User: The target is a phage tail assembly protein from Hyphomicrobiales: MNKHDLKYPITVNGATISSVTIRRPNGGDMVAIGDQVAELMKFYSSNAKASQEYVLAEAAAKLSGTGTDLEAIAAKMTPPTSAVFSAMVDIASRLAGLGEAAAELDVTDLQDIAGKALNTGEAPGRGTVETGDA

The starting binder is a nanobody: QLQLVESGGGLVQPGGSLRLSCAASGFTFFFSLDAWVRQPHGKGLEYIATIISVDGSTWYSDSVKGRFTISRDNAKNTLYLQMNSLKPEDTAMYYCAKTPLGLYPDEDKTYKGQGTQVTVSS

Modelled complex:
Amino acid sequence: MNKHDLKYPITVNGATISSVTIRRPNGGDMVAIGDQVAELMKFYSSNAKASQEYVLAEAAAKLSGTGTDLEAIAAKMTPPTSAVFSAMVDIASRLAGLGEAAAELDVTDLQDIAGKALNTGEAPGRGTVETGDA
Amino acid sequence: QLQLVESGGGLVQPGGSLRLSCAASGFTFFFSLDAWVRQPHGKGLEYIATIISVDGSTWYSDSVKGRFTISRDNAKNTLYLQMNSLKPEDTAMYYCAKTPLGLYPDEDKTYKGQGTQVTVSS
């Protein structure tokens, strides 16, 4: 089980929630939210190269002090759709035990909770290789 | 809390090879940019090789392309850098780095280890 301290606490039935405990999914969870997990993984994979480009450009700008057009690079990323946010909410609702309160999370906390809920280890079906997984 | 520990550095002659390892322990990110970053003495940090955790896509700086290979062992949660045809200008402190990727990538959220020294000299 994994604990996450909320950057932006929320109020549920008059009580302040400042942290959540995130459990790893079991088989019943994946029956309930497997499509949402797939939706989120699809979104992250579709933005993988643009995200890499942004991180590298950001680091280069800090090193050189020269302006790299980070806005132009960010424009290459597909914005998350309502379906992507709905998937994150469903994952947090079930695996962080938040139920309906998951929709009240700040986007920063929602992203972090959904990511932790999917485990930070290797995705299912990935093998070991001497070079990259591709 | 995520901890990264580099190993495999040392002194090597020009033309030699080394293999760096980075063991990740604690909580790690499902979707991340994993990288080797180096800092030559008196200079800033330079990204030299990256790999995206979820799809294995790689990138190399021009300074190392064709000589260095980044790889992951996902079962061991370990990142590697195979360095061949080493040159004196490769002398630097080498850090592994892990940047969580998600809705909004942010290099400021990068985790970095303590580093391992690579010295290429006679």

Where do they meet?

Expert: On a mostly helical surface. Numbering each chain sequentially, binder Leu33, Tyr47 and Trp59 lie along target Gln52 to Ala59, while binder Leu103 sits among target Phe43, Pro80, Met88 and Gln111. Every structure and binding verdict here is computed, not measured.

User: What is your best estimate of how the mutation G102A affects binding?

Expert: It weakens it, by this estimate. Glycine grazes target Tyr44 and Gln111, and alanine grazes Tyr44 and Ser51. Binder Lys109 also nears target Lys7, possibly causing repulsion. The start remains the current lead.

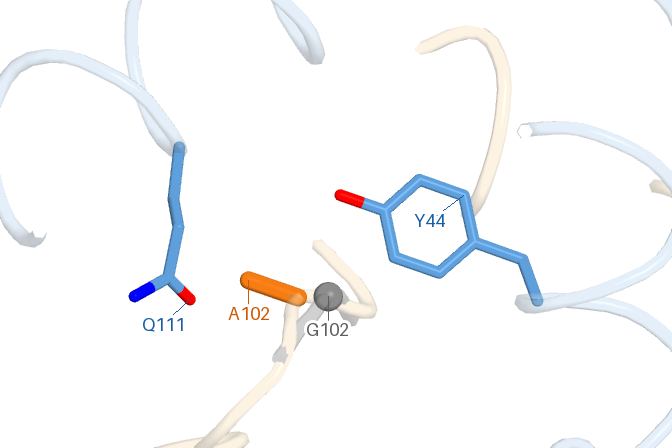
G102A, with the old residue gray, the new one orange, and target Tyr44 and Gln111 blue. Dashes in these pictures mark polar contacts in a single prediction; only those that persist from model to model count as bonds in the text.

User: How does T50Y change affinity?

Expert: It probably lowers it sharply. Binder Thr50 hydrogen-bonds to target Gln52, whereas this candidate has no reliable pose. The ring may be too bulky.

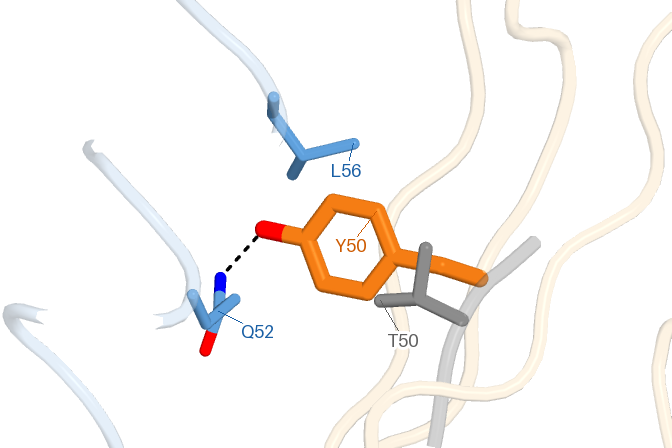
T50Y beside target Gln52 and Leu56.

User: What would you expect from Y104M?

Expert: Expect roughly unchanged binding. Tyrosine brushes target Gln111, while methionine rests on target Tyr54, and binder Lys109 gains a salt bridge to target Asp112. These contacts bring no clear advantage, so the mutation is not kept.

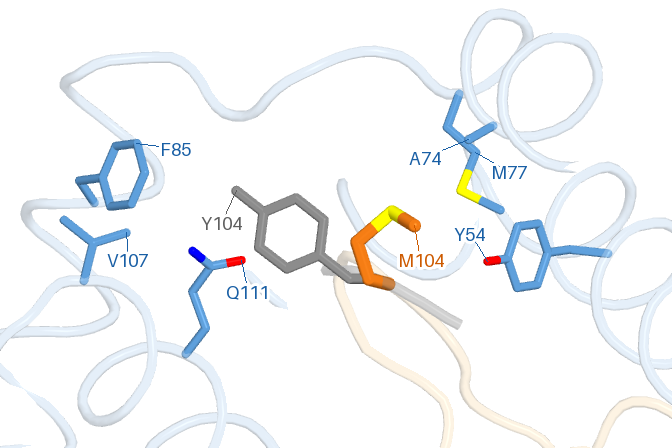
Y104M with target residues including Tyr54, Met77 and Gln111.

User: Pick the word for F30I, F31R and L101F together: stronger or weaker?

Expert: Weaker, and predicted to be much weaker. In the current lead, binder Phe30 lies against target Asn119, Phe31 against target Tyr44, and Leu101 just reaches target Ser51. The candidate cannot be placed with confidence, and no single mutation can be blamed.

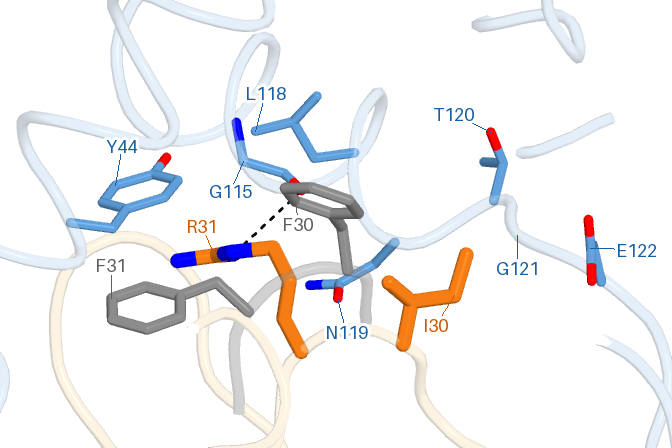
F30I and F31R with target residues including Tyr44 and Asn119.

User: After L33M, I51T and L103T, how well does it bind?

Expert: Probably about as well as before, so the current lead stands. Binder Met33 keeps leucine's contacts with target Gln52 and Val55, and position 51 has no steady partner either way. In a shifted pose, binder Thr103 retains target Phe43 and Gln111 but loses Pro80, Met88 and the backbone hydrogen bond to Gln111.

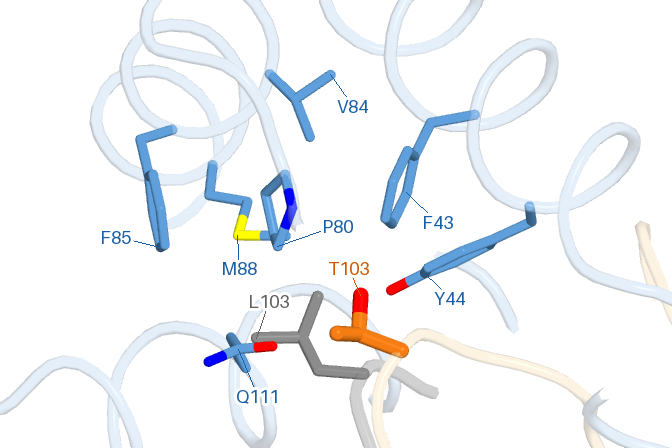
L103T with target residues including Phe43, Pro80, Met88 and Gln111.

User: Would you estimate that T50N strengthens, weakens or preserves binding?

Expert: It weakens it greatly, by this estimate. Asparagine could in principle replace threonine's hydrogen bond to target Gln52, yet no dependable pose emerges. Shape may matter more than polarity here.

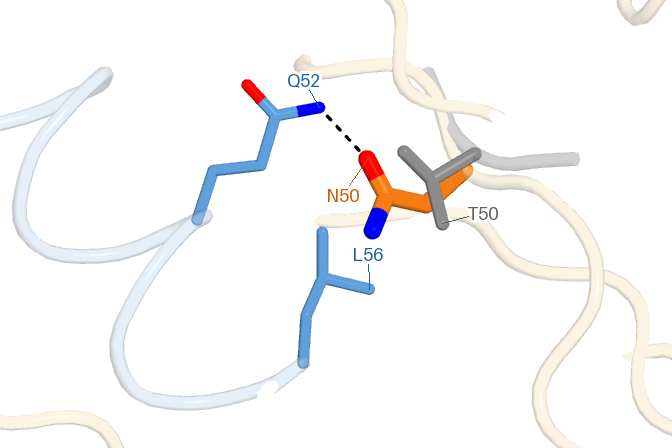
T50N beside target Gln52 and Leu56.

User: What does T50K do to affinity?

Expert: It probably lowers it greatly, again leaving the pose uncertain. Tyrosine, asparagine and lysine all reach farther than threonine, which suggests limited room beside target Gln52.

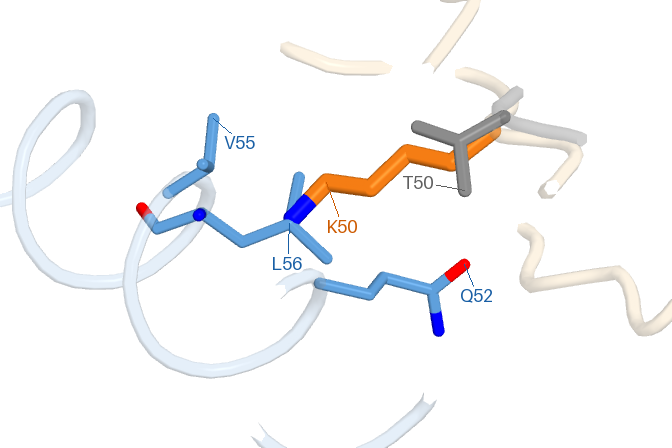
T50K laid onto the earlier pose, with target Gln52, Val55 and Leu56.

User: What should I expect from G56M?

Expert: Expect about the same binding. Neither residue holds a steady target contact. Binder Lys109 gains a salt bridge to target Asp112 without evident benefit, and the mutation is set aside.

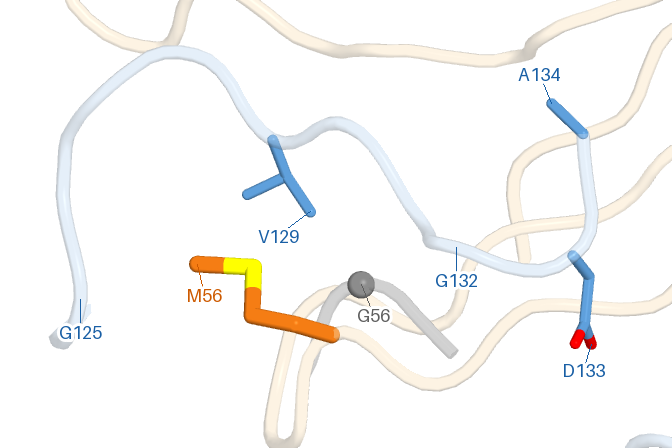
G56M with target residues including Val129 and Asp133.

User: Stronger or weaker with F29Y, G102A and D108N?

Expert: Stronger, as predicted, and this candidate becomes the current lead. Binder Tyr29 now brushes target Asn119, while Ala102 keeps glycine's light contacts. D108N gives up a salt bridge to target Lys62 but removes a negative charge near target Glu58, and binder Asp106 no longer sits near that glutamate. Binder Leu101 and Tyr104 also gain packing on target Tyr44 and Pro80, respectively. Reduced repulsion may help, but the credit cannot be divided, and G102A alone fares worse.

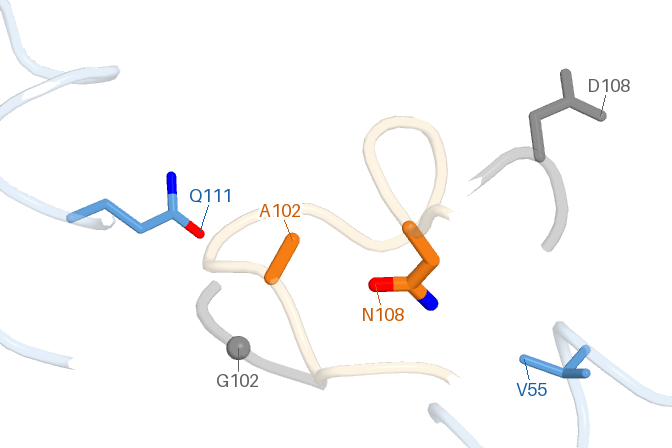
D108N and G102A near target Val55 and Gln111, with the old binder laid onto the new pose.

User: How well does it bind after I52N?

Expert: Probably better than before, so the mutation is kept. Asparagine only skims target Ala48, where isoleucine packs. Elsewhere, binder Phe30 gains a backbone hydrogen bond with target Gly115, binder Phe31 settles against that glycine, and binder Thr99 meets target Val55, so the benefit may be indirect. Binder Thr50 loses its hydrogen bond to target Gln52, suggesting that bond is dispensable.

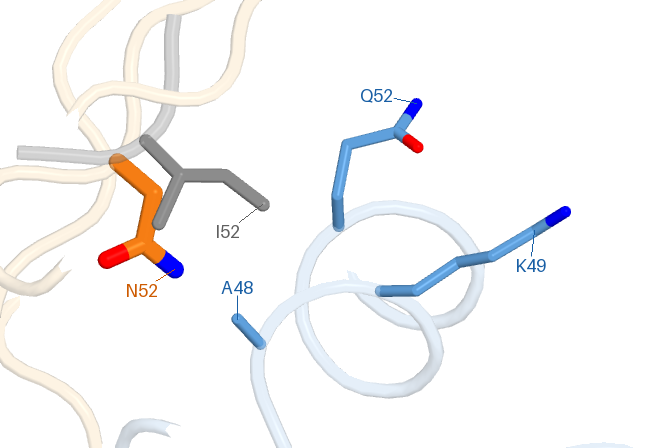
I52N beside target Ala48, Lys49 and Gln52.

User: What is your estimate for Y29L, T58K and P105V together?

Expert: They weaken binding greatly, by this estimate, and the pose is different. Binder position 29 loses its packing on target Asp112, and position 58 its faint contact with target Thr131. Binder Pro105 nestles against target Tyr54, Ala74 and Met77, whereas valine merely grazes target Gln111. Any of these losses may contribute.

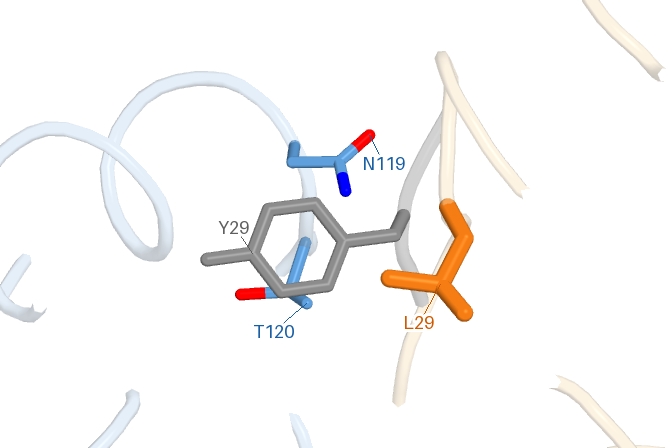
Y29L near target Asn119 and Thr120, with the old binder laid onto the new pose.

User: How does A102Y change affinity?

Expert: It probably lowers it a great deal. Alanine lightly touches target Tyr44 and Gln111, while tyrosine presses on Tyr44 and Gly115. The pose shifts, and although new hydrogen bonds form, binder Phe30 loses its bond to target Gly115 and Phe31 its contact with target Leu40. The large ring may displace its neighbours.

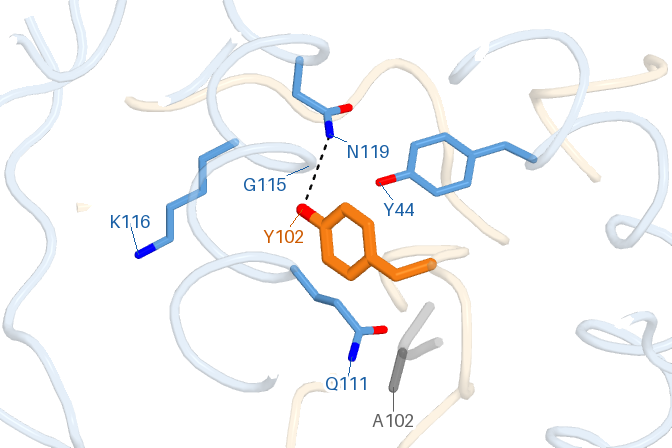
A102Y with target residues including Tyr44, Gln111 and Gly115.

User: What would you expect with T99P?

Expert: Expect much weaker binding. Binder Thr99 rests on target Val55, and the proline candidate has no trustworthy pose. Proline restricts the backbone and lacks an amide hydrogen, so it may distort the loop that follows.

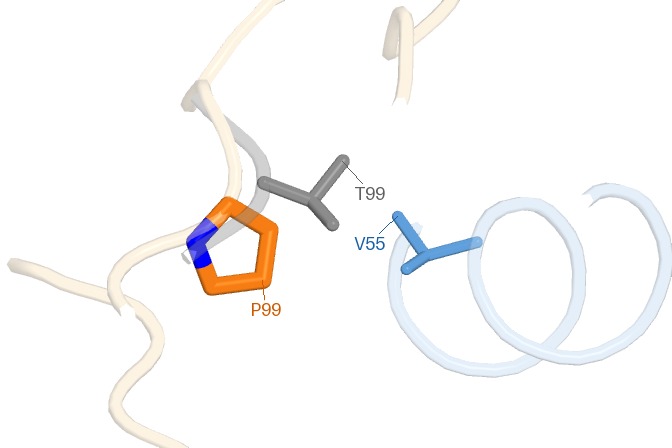
T99P beside target Val55.

User: Stronger or weaker with I51Q, D55F and T58S?

Expert: Far weaker, by prediction, with no convincing pose. Binder Ile51 and Thr58 only brush target Thr131, and binder Asp55 skims target Ser45 and Ala48. Such light contacts do not explain the loss.

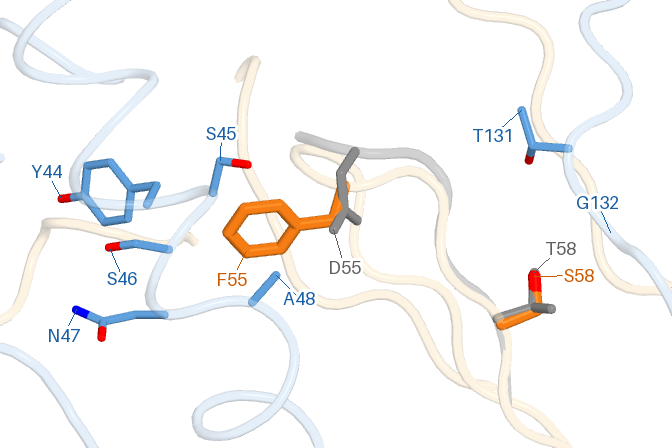
D55F and T58S laid onto the earlier pose, with target residues including Ser45, Ala48 and Thr131.

User: After P100K, how well does it bind?

Expert: Probably far better than before, making this the current lead. Proline has no steady target contact, whereas lysine forms a salt bridge with target Asp112. Binder Tyr29 also gains a hydrogen bond to target Tyr44, though binder Thr28 loses one to target Asn119. Charge pairing plausibly drives the gain, perhaps helped by a freer backbone.

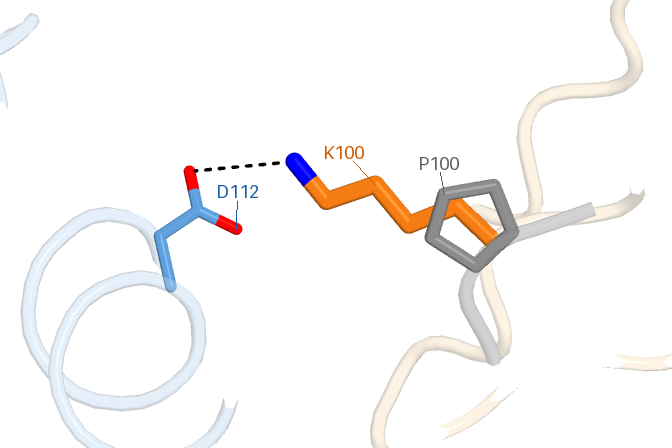
P100K beside target Asp112.

User: Does F31R strengthen, weaken or preserve binding, by your estimate?

Expert: It weakens it, by this estimate. Binder Phe31 fits against target Leu40, Met41, Tyr44, Gly115 and Leu118, and arginine keeps only Tyr44. Binder Tyr29 and Leu101 also lose their hydrogen bonds to that tyrosine. A charged side chain seems poorly suited to this greasy patch.

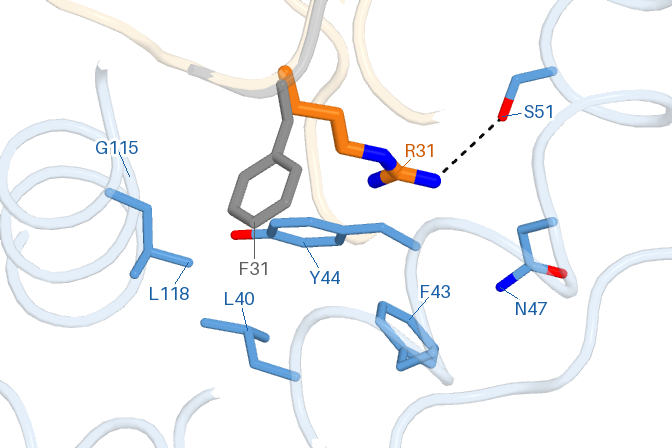
F31R with target residues including Leu40, Tyr44 and Leu118.

User: How does L101D affect affinity?

Expert: It probably lowers it steeply. Binder Leu101 lies against target Tyr44 and Ser51, with a backbone hydrogen bond to Tyr44. Aspartate yields no reliable pose, perhaps because burying its charge there is costly.

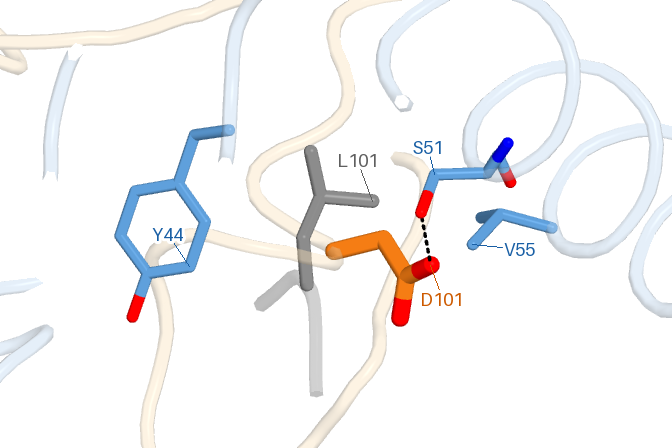
L101D beside target Tyr44, Ser51 and Val55.

User: What would you expect from L103N?

Expert: Expect much weaker binding. Leucine contacts target Phe43, Pro80, Phe85, Met88 and Gln111, while asparagine keeps only Pro80 in a shifted pose. This largely nonpolar pocket probably disfavors an amide. Threonine, tolerated earlier alongside other mutations, at least offers it a methyl group.

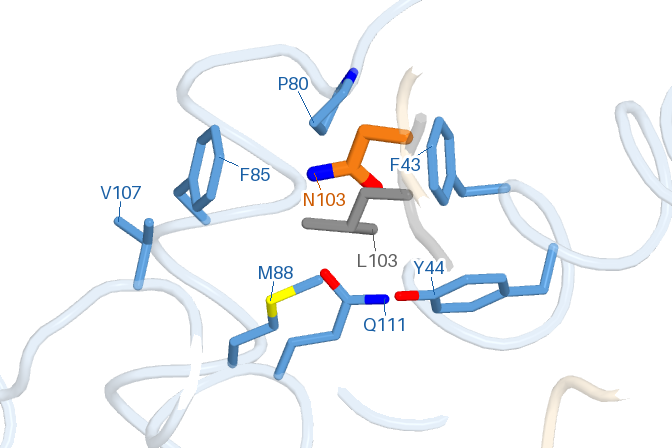
L103N with target residues including Phe43, Pro80, Phe85 and Met88.

User: Which candidate is best overall?

Expert: The one carrying F29Y, I52N, P100K, G102A and D108N, which has a confidently modelled interface and is predicted to bind far better than the start: QLQLVESGGGLVQPGGSLRLSCAASGFTYFFSLDAWVRQPHGKGLEYIATINSVDGSTWYSDSVKGRFTISRDNAKNTLYLQMNSLKPEDTAMYYCAKTKLALYPDENKTYKGQGTQVTVSS

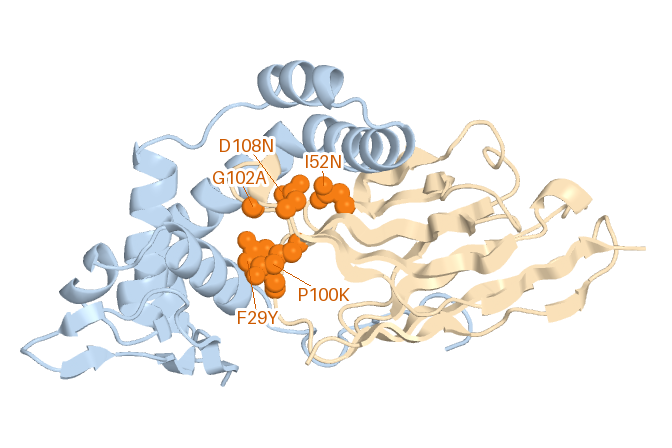
The final complex, with the target pale blue, the binder pale orange, and side chains that differ from the start as orange spheres.

User: What does this target want from a binder?

Expert: The predictions favor nonpolar anchors: binder Phe31 on the patch around target Leu40 and Leu118, Leu101 against target Tyr44, and Leu103 in the pocket by target Phe43. They also favor a positive charge at binder position 100, facing target Asp112. Binder Tyr29 and the Phe30 backbone add hydrogen bonds, while binder Leu33, Tyr47, Trp59 and Thr99 cover the helix around target Val55.

On the binder, they favor keeping threonine at 50, asparagine at 52 and a small residue at 102. They argue against proline at 99, arginine at 31, aspartate at 101 and asparagine at 103.